# Substitutions in a minibinder against a Caenorhabditis SXP/RAL-2 protein

Target sequence: MINILLVDNFLISFKRMPEKKEELLAAGLSSEAADGIIRIGEEAEEKAARIGQPKNVLDAIGRIGTLLKDLDTFIKTQSKQDQEAFKKVMEKKKAEMEAAAKK

Starting binder sequence: SPLPPARSFVDLAINILIRARRSLRRLRRRLAALEASGLESARAEIRLIRRIIAAFRAVKRRLAEMFNIPDNDDDD

Folding the sequences together gives this model.
Amino acid sequence: MINILLVDNFLISFKRMPEKKEELLAAGLSSEAADGIIRIGEEAEEKAARIGQPKNVLDAIGRIGTLLKDLDTFIKTQSKQDQEAFKKVMEKKKAEMEAAAKK
Amino acid sequence: SPLPPARSFVDLAINILIRARRSLRRLRRRLAALEASGLESARAEIRLIRRIIAAFRAVKRRLAEMFNIPDNDDDD
């Protein structure tokens, strides 16, 4: 049986970094695209508060998959310029992740 | 107060991907040990670990597809 420590590793050591609309605009996103990205994150947080912590690792991974799908669906409805700006945001976050992992 | 204002979905997804990579290596080692044991009592855990690994790979693949992040060989 997979013990609860694996679920904890996915969830409780996680630190969310603040993301402000101003940072998304500075990356080149339109106001509409930035608002949508923020709203999707807020809706996911509100849902998590209602339904509680994931029951197991598969539930946790499934919730992440849903968030990624919702974001992907939304950004594909936005302009090509917005889609390119969003990819730059993600590339920057990936580089920050990789730098943090090397310590 | 310097408490986090709005939570960032992008930061959450990226940090989960980092933790998934580290957990995937650990899960593969545990799976290999269980498979090598030949124990009938290990079958349920083998099936669960395989499902978890598949779920991690699916998330990693979607991130690579969505965000032009290389599907990198560290964990596979």

The target was an SXP/RAL-2 family protein from Caenorhabditis containing an Ani s 5-like cation-binding domain, and the binder was a 76-residue minibinder. All structures and binding outcomes described here were computed, and none was measured.

The site was mostly helical and hydrophobic. The binder's first helix lay against target Phe10, Phe14, Ile64, Leu67, Met90 and Met97, while its second ran from target Ile2 past Leu58 and Ile61 to Leu68 and Phe86. Salt bridges joined binder Asp11 to target Lys93 and binder Arg62 to target Asp72. Each round was built on and compared with the baseline, the best design up to that point.

## Round 1: D11Y and S23L

According to the prediction, D11Y with S23L made the binder no better or worse at holding the target. In the first helix, Asp11 had paired with target Lys93 but also sat near the like charge of target Glu19. Tyr11 gave up both and rested against target Met97, so losses and gains may have cancelled. Ser23 had only grazed target Phe10, and Leu23 only grazed target Ile2. Neither substitution was kept.

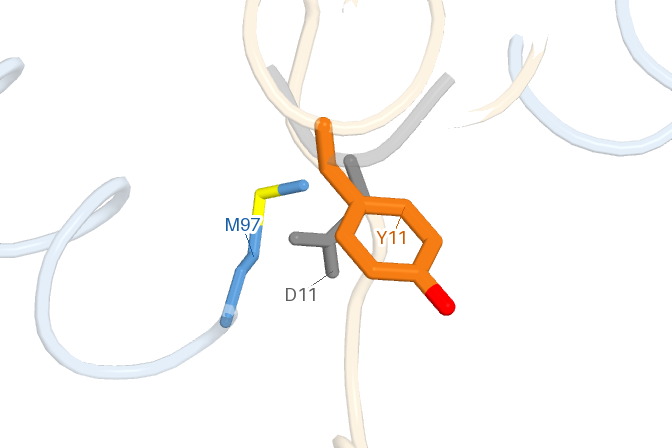
D11Y beside target Met97, with the old binder laid onto the new pose, the old side chain gray, the new one orange and the target residue blue. Throughout, dashed lines are the polar contacts of just the one model drawn; the text follows the consensus of the predictions, so the two can differ.

## Round 2: A6P

Predicted binding to the target, given A6P, stayed level. Position 6 lay in the loop before the first helix, where neither alanine nor the more rigid proline made a lasting target contact. Binder Ala13 picked up target Leu68 without evident benefit, and the baseline stood.

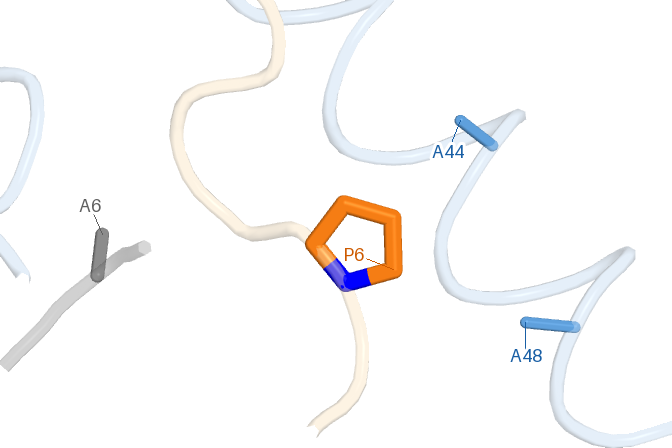
A6P with target Ala44 and Ala48, the old binder laid onto the new pose.

## Round 3: I49Q

The I49Q variant's computed affinity was maintained. Ile49, in the second helix, had leaned on target Ile2, whereas the polar glutamine found no steady partner. Contacts elsewhere were reshuffled, with binder Phe9 reaching target Ile37 and binder Leu12 replacing Phe56 against target Phe10. The contact at position 49 appeared dispensable, and I49Q was not retained.

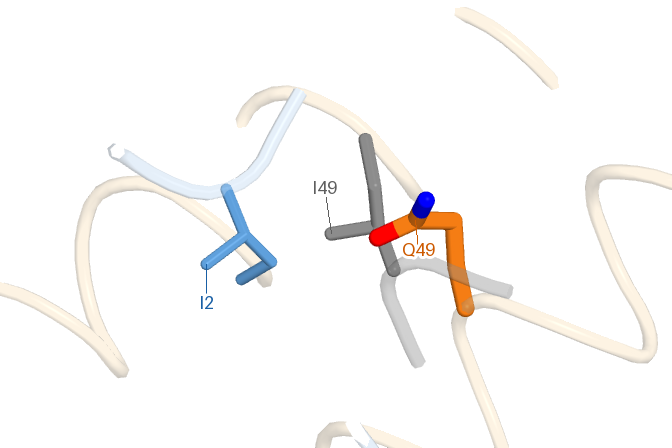
I49Q beside target Ile2.

## Round 4: R7N and I16L

Modelled binding of the variant carrying R7N and I16L paralleled the baseline. Loop residue Arg7 had lacked a steady partner, while Asn7 lay against target Met17 and formed a hydrogen bond with it, backbone to backbone. In the first helix, Leu16 kept isoleucine's contact with target Ile64 and exchanged target Phe14 for Phe10. The pair brought no net gain and was set aside.

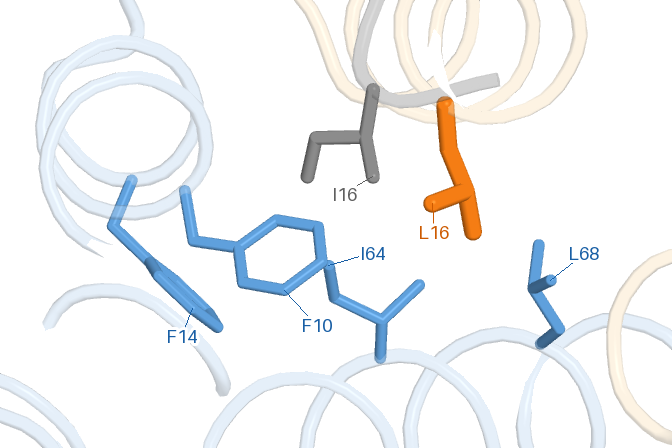
I16L among target Phe10, Phe14, Ile64 and Leu68.

## Round 5: R19Y and M66Y

Once R19Y and M66Y were introduced, the predicted interaction weakened. Arg19, in the first helix, had touched target Asn9 and Phe10 and hydrogen-bonded to Ser13. Met66, in the second, had nestled against target Leu68, Leu71 and Asp72. The variant could not be placed reliably on the target. A rigid ring may have fitted poorly where either flexible side chain had been, but the effects could not be separated. Both were discarded.

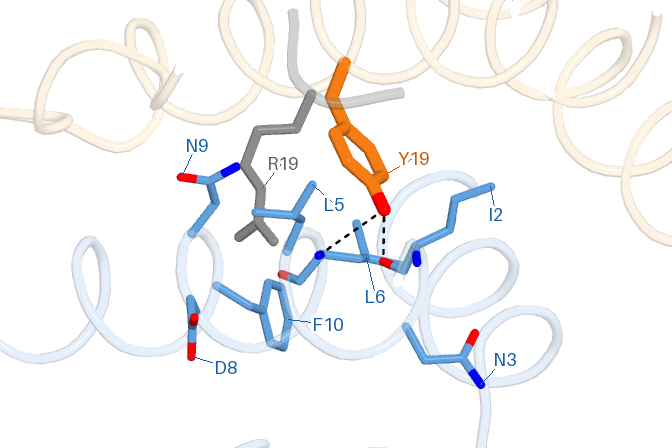
R19Y with nearby target residues including Leu6, Asn9 and Phe10.

## Round 6: F56L

F56L was predicted to make the binder better at holding the target. Phe56, in the second helix, had contacted target Phe10 and Ile61, and Leu56 kept only Ile61. The contacts alone did not explain the gain, although a smaller hydrophobic side chain may have let the helix settle more comfortably. F56L entered the baseline.

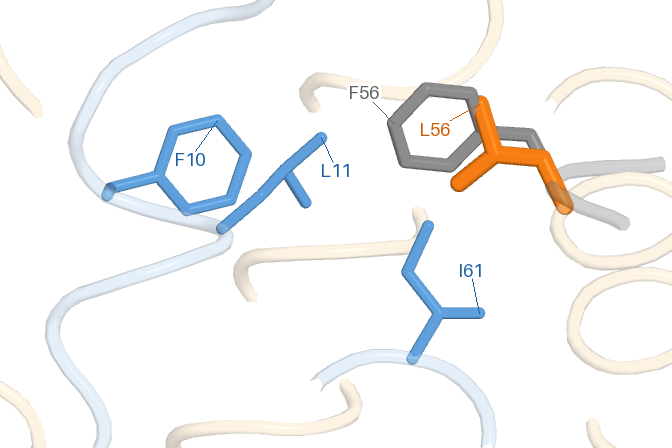
F56L with target Phe10, Leu11 and Ile61.

## Round 7: R62Y

With R62Y, computed binding dropped sharply. Arg62, in the second helix, had lain along target Leu68 and Lys69 and formed a salt bridge with Asp72. Tyrosine could offer a nonpolar surface but no positive charge, and the variant had no dependable bound arrangement. Loss of the salt bridge was a plausible cause, and Arg62 stayed.

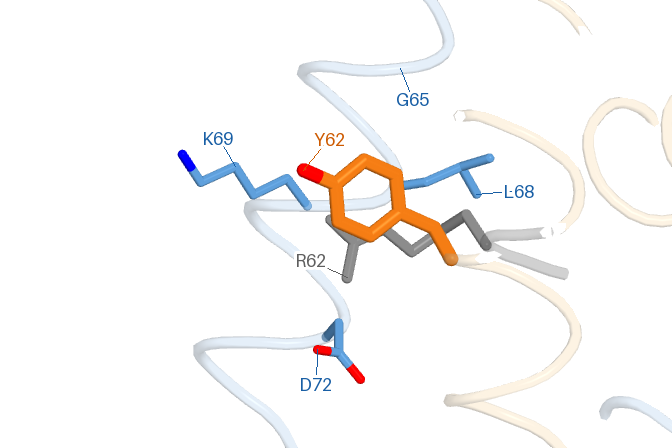
R62Y with target Gly65, Leu68, Lys69 and Asp72.

## Round 8: R7K

The R7K variant's predicted affinity was essentially unchanged. On this baseline, loop residue Arg7 brushed target Met17 and Pro18, and Lys7 brushed only Pro18. The binder shifted on the target, but exchanging one positive side chain for another at so loose a contact seemed to matter little. R7K was not kept.

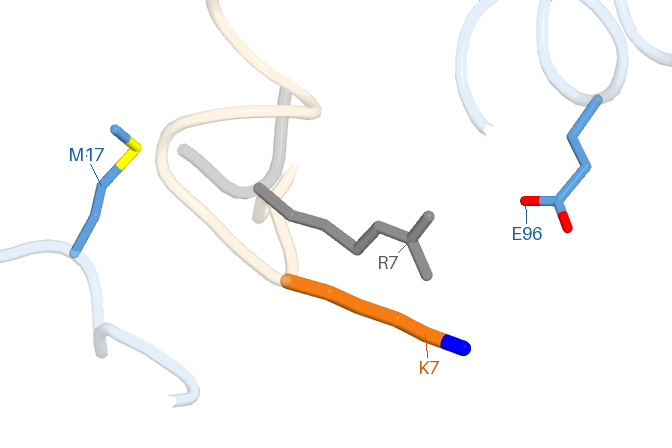
R7K with target Met17 and Glu96.

## Round 9: R30A and M66E

The variant with R30A and M66E fell far short of the baseline in modelled binding. Arg30, in the first helix, had rested on target Leu6, and Met66 on target Leu68, Leu71, Asp72 and Phe86. No trustworthy complex emerged. Glutamate would have put a negative charge among hydrophobic residues and beside an aspartate, while alanine would have shortened the reach toward target Leu6. Either could have contributed, and both were dropped.

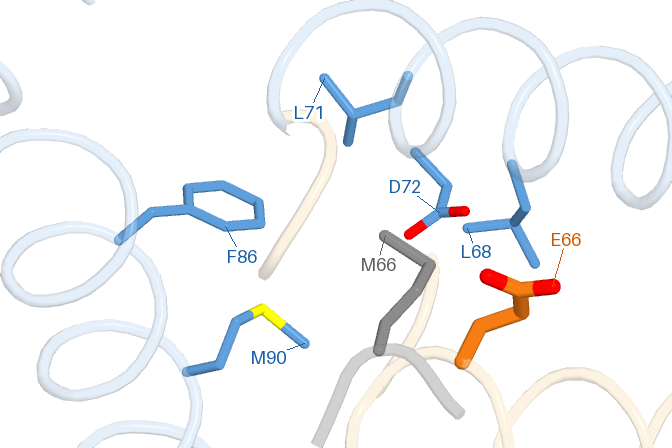
M66E with target Leu68, Leu71, Asp72, Phe86 and Met90.

## Round 10: I16L

With I16L introduced alone, the computed interaction persisted much as before. Both isomers sat against target Phe10 and Ile64, and binder Ile49 gained contact with target Ile2. Together with round 4, this suggested that the patch accepted either branching pattern. The baseline kept Ile16.

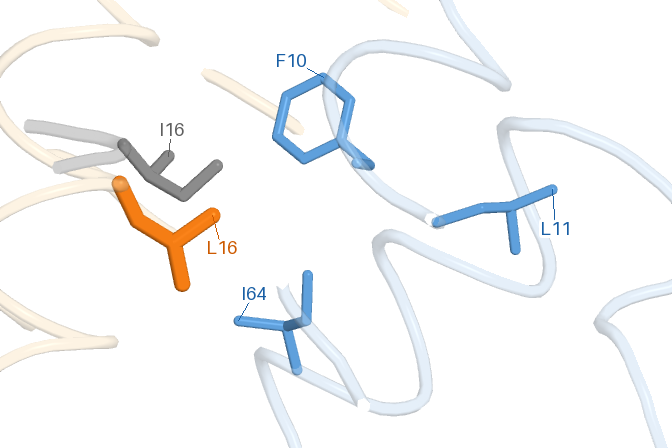
I16L with target Phe10, Leu11 and Ile64.

## Round 11: S1L and L12G

According to the prediction, S1L with L12G left the binder's hold on the target about the same. Neither serine nor leucine at the N-terminus had a stable partner. Leu12, in the first helix, had covered target Phe14, whereas Gly12 only skimmed target Ser13. A new backbone hydrogen bond from binder Val10 to target Glu19 may have helped offset the lost side chain. Neither substitution was carried forward.

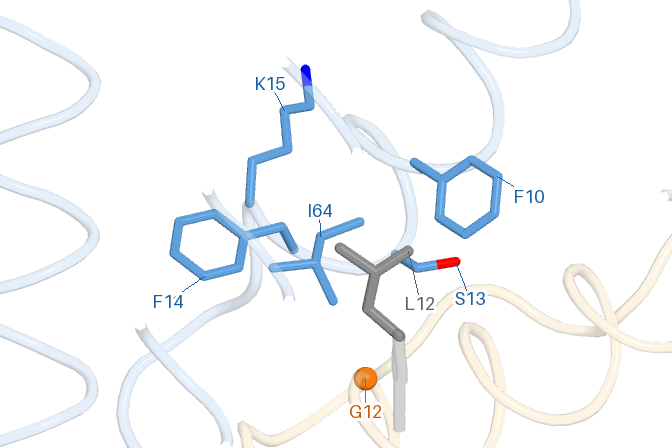
L12G with target residues including Phe10, Ser13 and Phe14.

## Round 12: M66W

Predicted binding, given M66W, dropped. Trp66 retained methionine's contacts with target Leu68, Leu71, Asp72 and Phe86, reached Met90, and hydrogen-bonded to Asp72. These additions did not account for the decline. The bulky ring may have suited the pocket less well than a flexible chain, a reading compatible with the tyrosine variant in round 5. Met66 stayed.

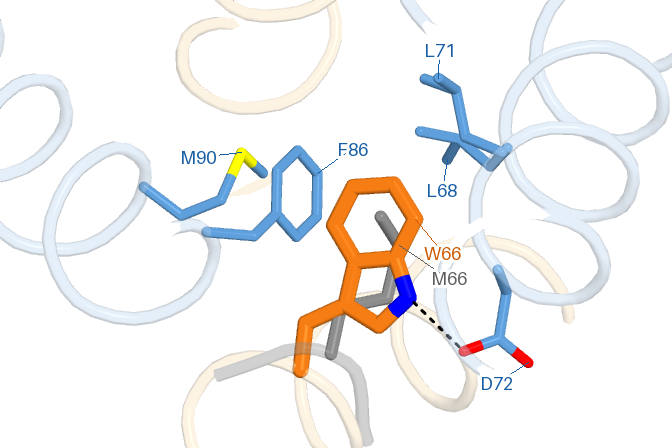
M66W among target Leu68, Leu71, Asp72, Phe86 and Met90.

## Round 13: L56D

The L56D variant's computed affinity decreased greatly. Leu56 had sat against target Ile61, and with aspartate the binder's placement became uncertain. Burying a carboxylate against a nonpolar surface is costly, which probably explained why aspartate fared so poorly where phenylalanine had been tolerated and leucine preferred. Leu56 was retained.

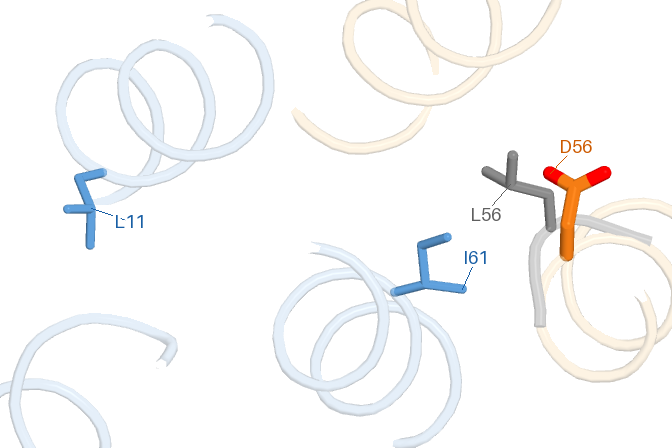
L56D with target Leu11 and Ile61.

## Round 14: A6P and L17Y

Modelled binding of the variant with A6P and L17Y outperformed the baseline. Pro6 grazed target Met17 as alanine had, and Tyr17, in the first helix, lay against target Lys94 as leucine had. The new contacts arose elsewhere: binder Pro4 met target Met97, binder Leu12 met target Ser13, and the backbone of binder Val10 hydrogen-bonded to target Glu19. A6P alone had been neutral on an earlier baseline, hinting at a role for the tyrosine, but L17Y was never tested separately. Both joined the baseline.

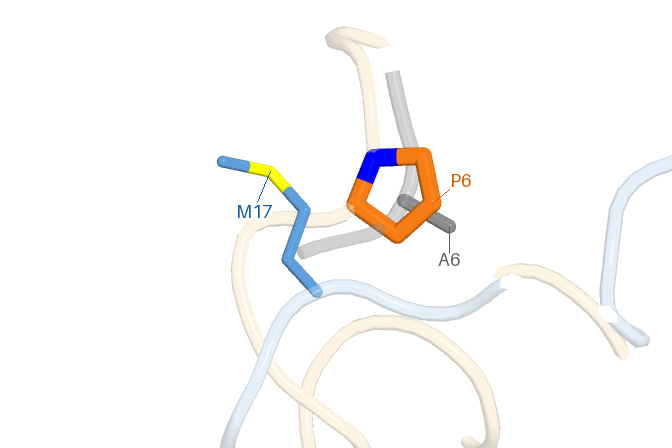
A6P beside target Met17.

## Round 15: A13L

Once A13L was introduced, the predicted interaction strengthened greatly. Ala13, in the first helix, had scarcely reached target Leu68 and Met90. Leu13 made full contact with Met90, probably filling hydrophobic space that a methyl group had left open. Binder Pro6, Phe9 and Leu12 also gained contacts with target Met17, Ile40 and Ile12, respectively, while binder Leu12 left target Ser13 and binder Arg19 left target Asn9. A13L was carried forward.

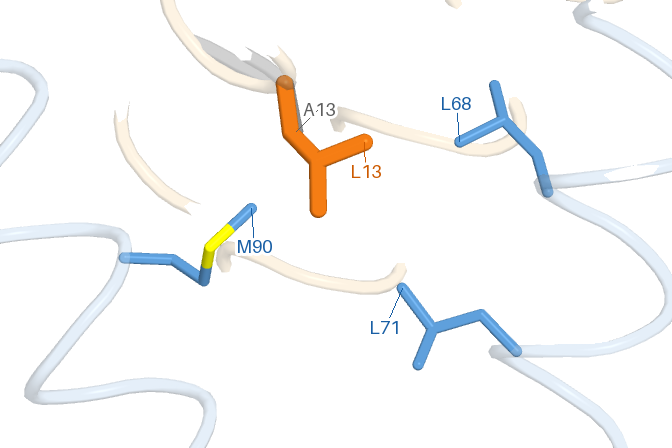
A13L with target Leu68, Leu71 and Met90.

## Round 16: D11E and I69R

D11E with I69R was predicted to improve the binder's hold on the target. Glu11 preserved aspartate's salt bridge with target Lys93, and its longer chain also lay against that lysine and target Met97. In the C-terminal loop, Ile69 had rested on target Lys94, whereas Arg69 brought a like charge near it. Elsewhere, binder Ser1 gained a hydrogen bond to the backbone of target Lys103. The glutamate's chemistry looked more favorable, but neither substitution was isolated. Both entered the baseline.

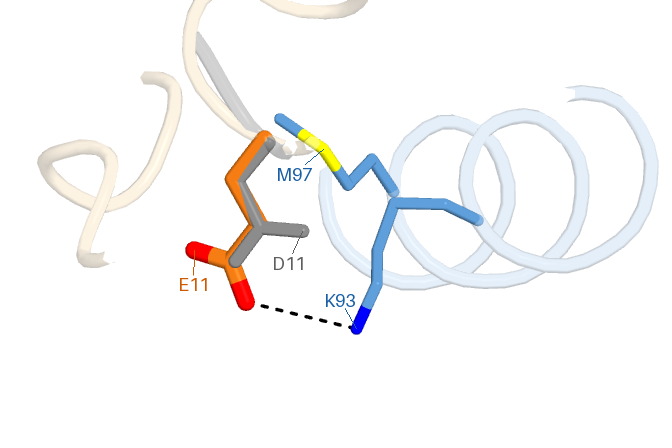
D11E with target Lys93 and Met97.

## Round 17: N15Q and F67M

Computed binding, given N15Q and F67M, stayed level. In the first helix, Gln15 settled against target Met97, which asparagine had only brushed. At the end of the second, Met67 kept phenylalanine's contacts with target Met90 and Lys94 but lost Glu91. Binder Ile18 also drew away from target Met97 and Glu98. Gains and losses may have balanced, and the baseline stood.

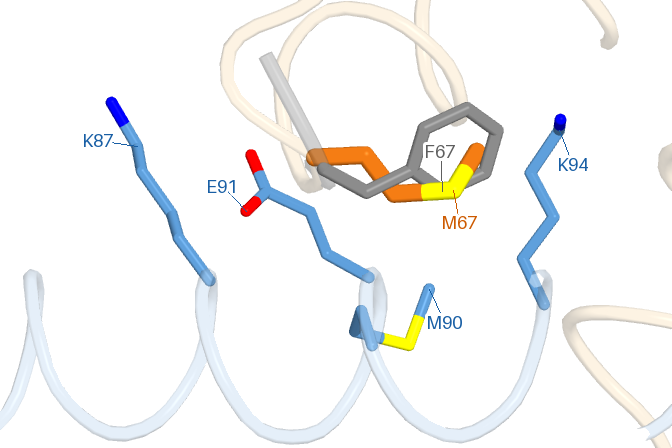
F67M with target Lys87, Met90, Glu91 and Lys94.

## Round 18: L27Y

The L27Y variant's predicted affinity was maintained. Leu27, in the first helix, had made glancing contact with target Ile2, and Tyr27 made similarly faint contact with target Val57. Binder Leu48 gained target Leu58, but position 27 seemed too peripheral for the ring to matter. L27Y was not kept.

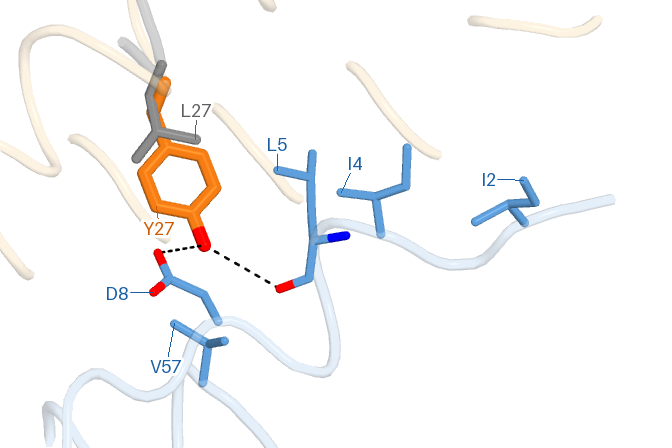
L27Y with target residues including Ile2 and Val57.

## The final design

The best design overall was the baseline from round 16, carrying A6P, D11E, A13L, L17Y, F56L and I69R. Its predicted binding was far better than that of the start, and its interface was modelled with confidence.

Final binder sequence: SPLPPPRSFVELLINIYIRARRSLRRLRRRLAALEASGLESARAEIRLIRRIIAALRAVKRRLAEMFNRPDNDDDD

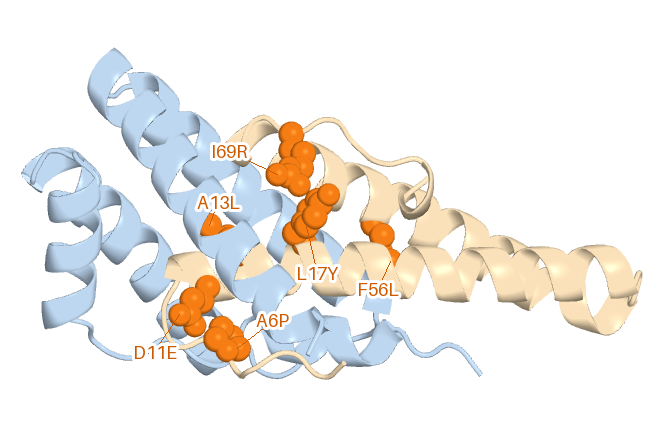
The whole final complex, with the target pale blue, the binder pale orange and the side chains that differ from the start as orange spheres.

## What this target wants from a binder

The predictions favored a hydrophobic face spread over both binder helices. In the first, Phe9 met target Ile37, Ile40 and Leu67, Ile14 met target Met90 and Met97, and either isoleucine or leucine at position 16 covered target Ile64. The largest gain from a single substitution came from leucine at position 13, which finally lay against target Leu71 and Met90. Tyr17, beside target Lys94, was favored in combination with Pro6.

In the second helix, Ile52 covered target Ile2, Val57 and Leu58. Farther along, the predictions preferred moderate nonpolar side chains to larger rings: leucine at position 56 against target Ile61, and methionine at position 66 against target Leu68, Leu71 and Phe86.

Salt bridges flanked this face. The favored design paired binder Arg62 with target Asp72, binder Glu11 with target Lys93, and the untested binder Arg21 with target Glu98. The substitutions tried at peripheral binder positions 1, 7, 23, 27 and 49 made little difference.

The predictions argued against aspartate at binder position 56, tyrosine in place of Arg62, and tryptophan at position 66. Tyrosine and glutamate at position 66 were also disfavored, though each was tested only alongside another substitution.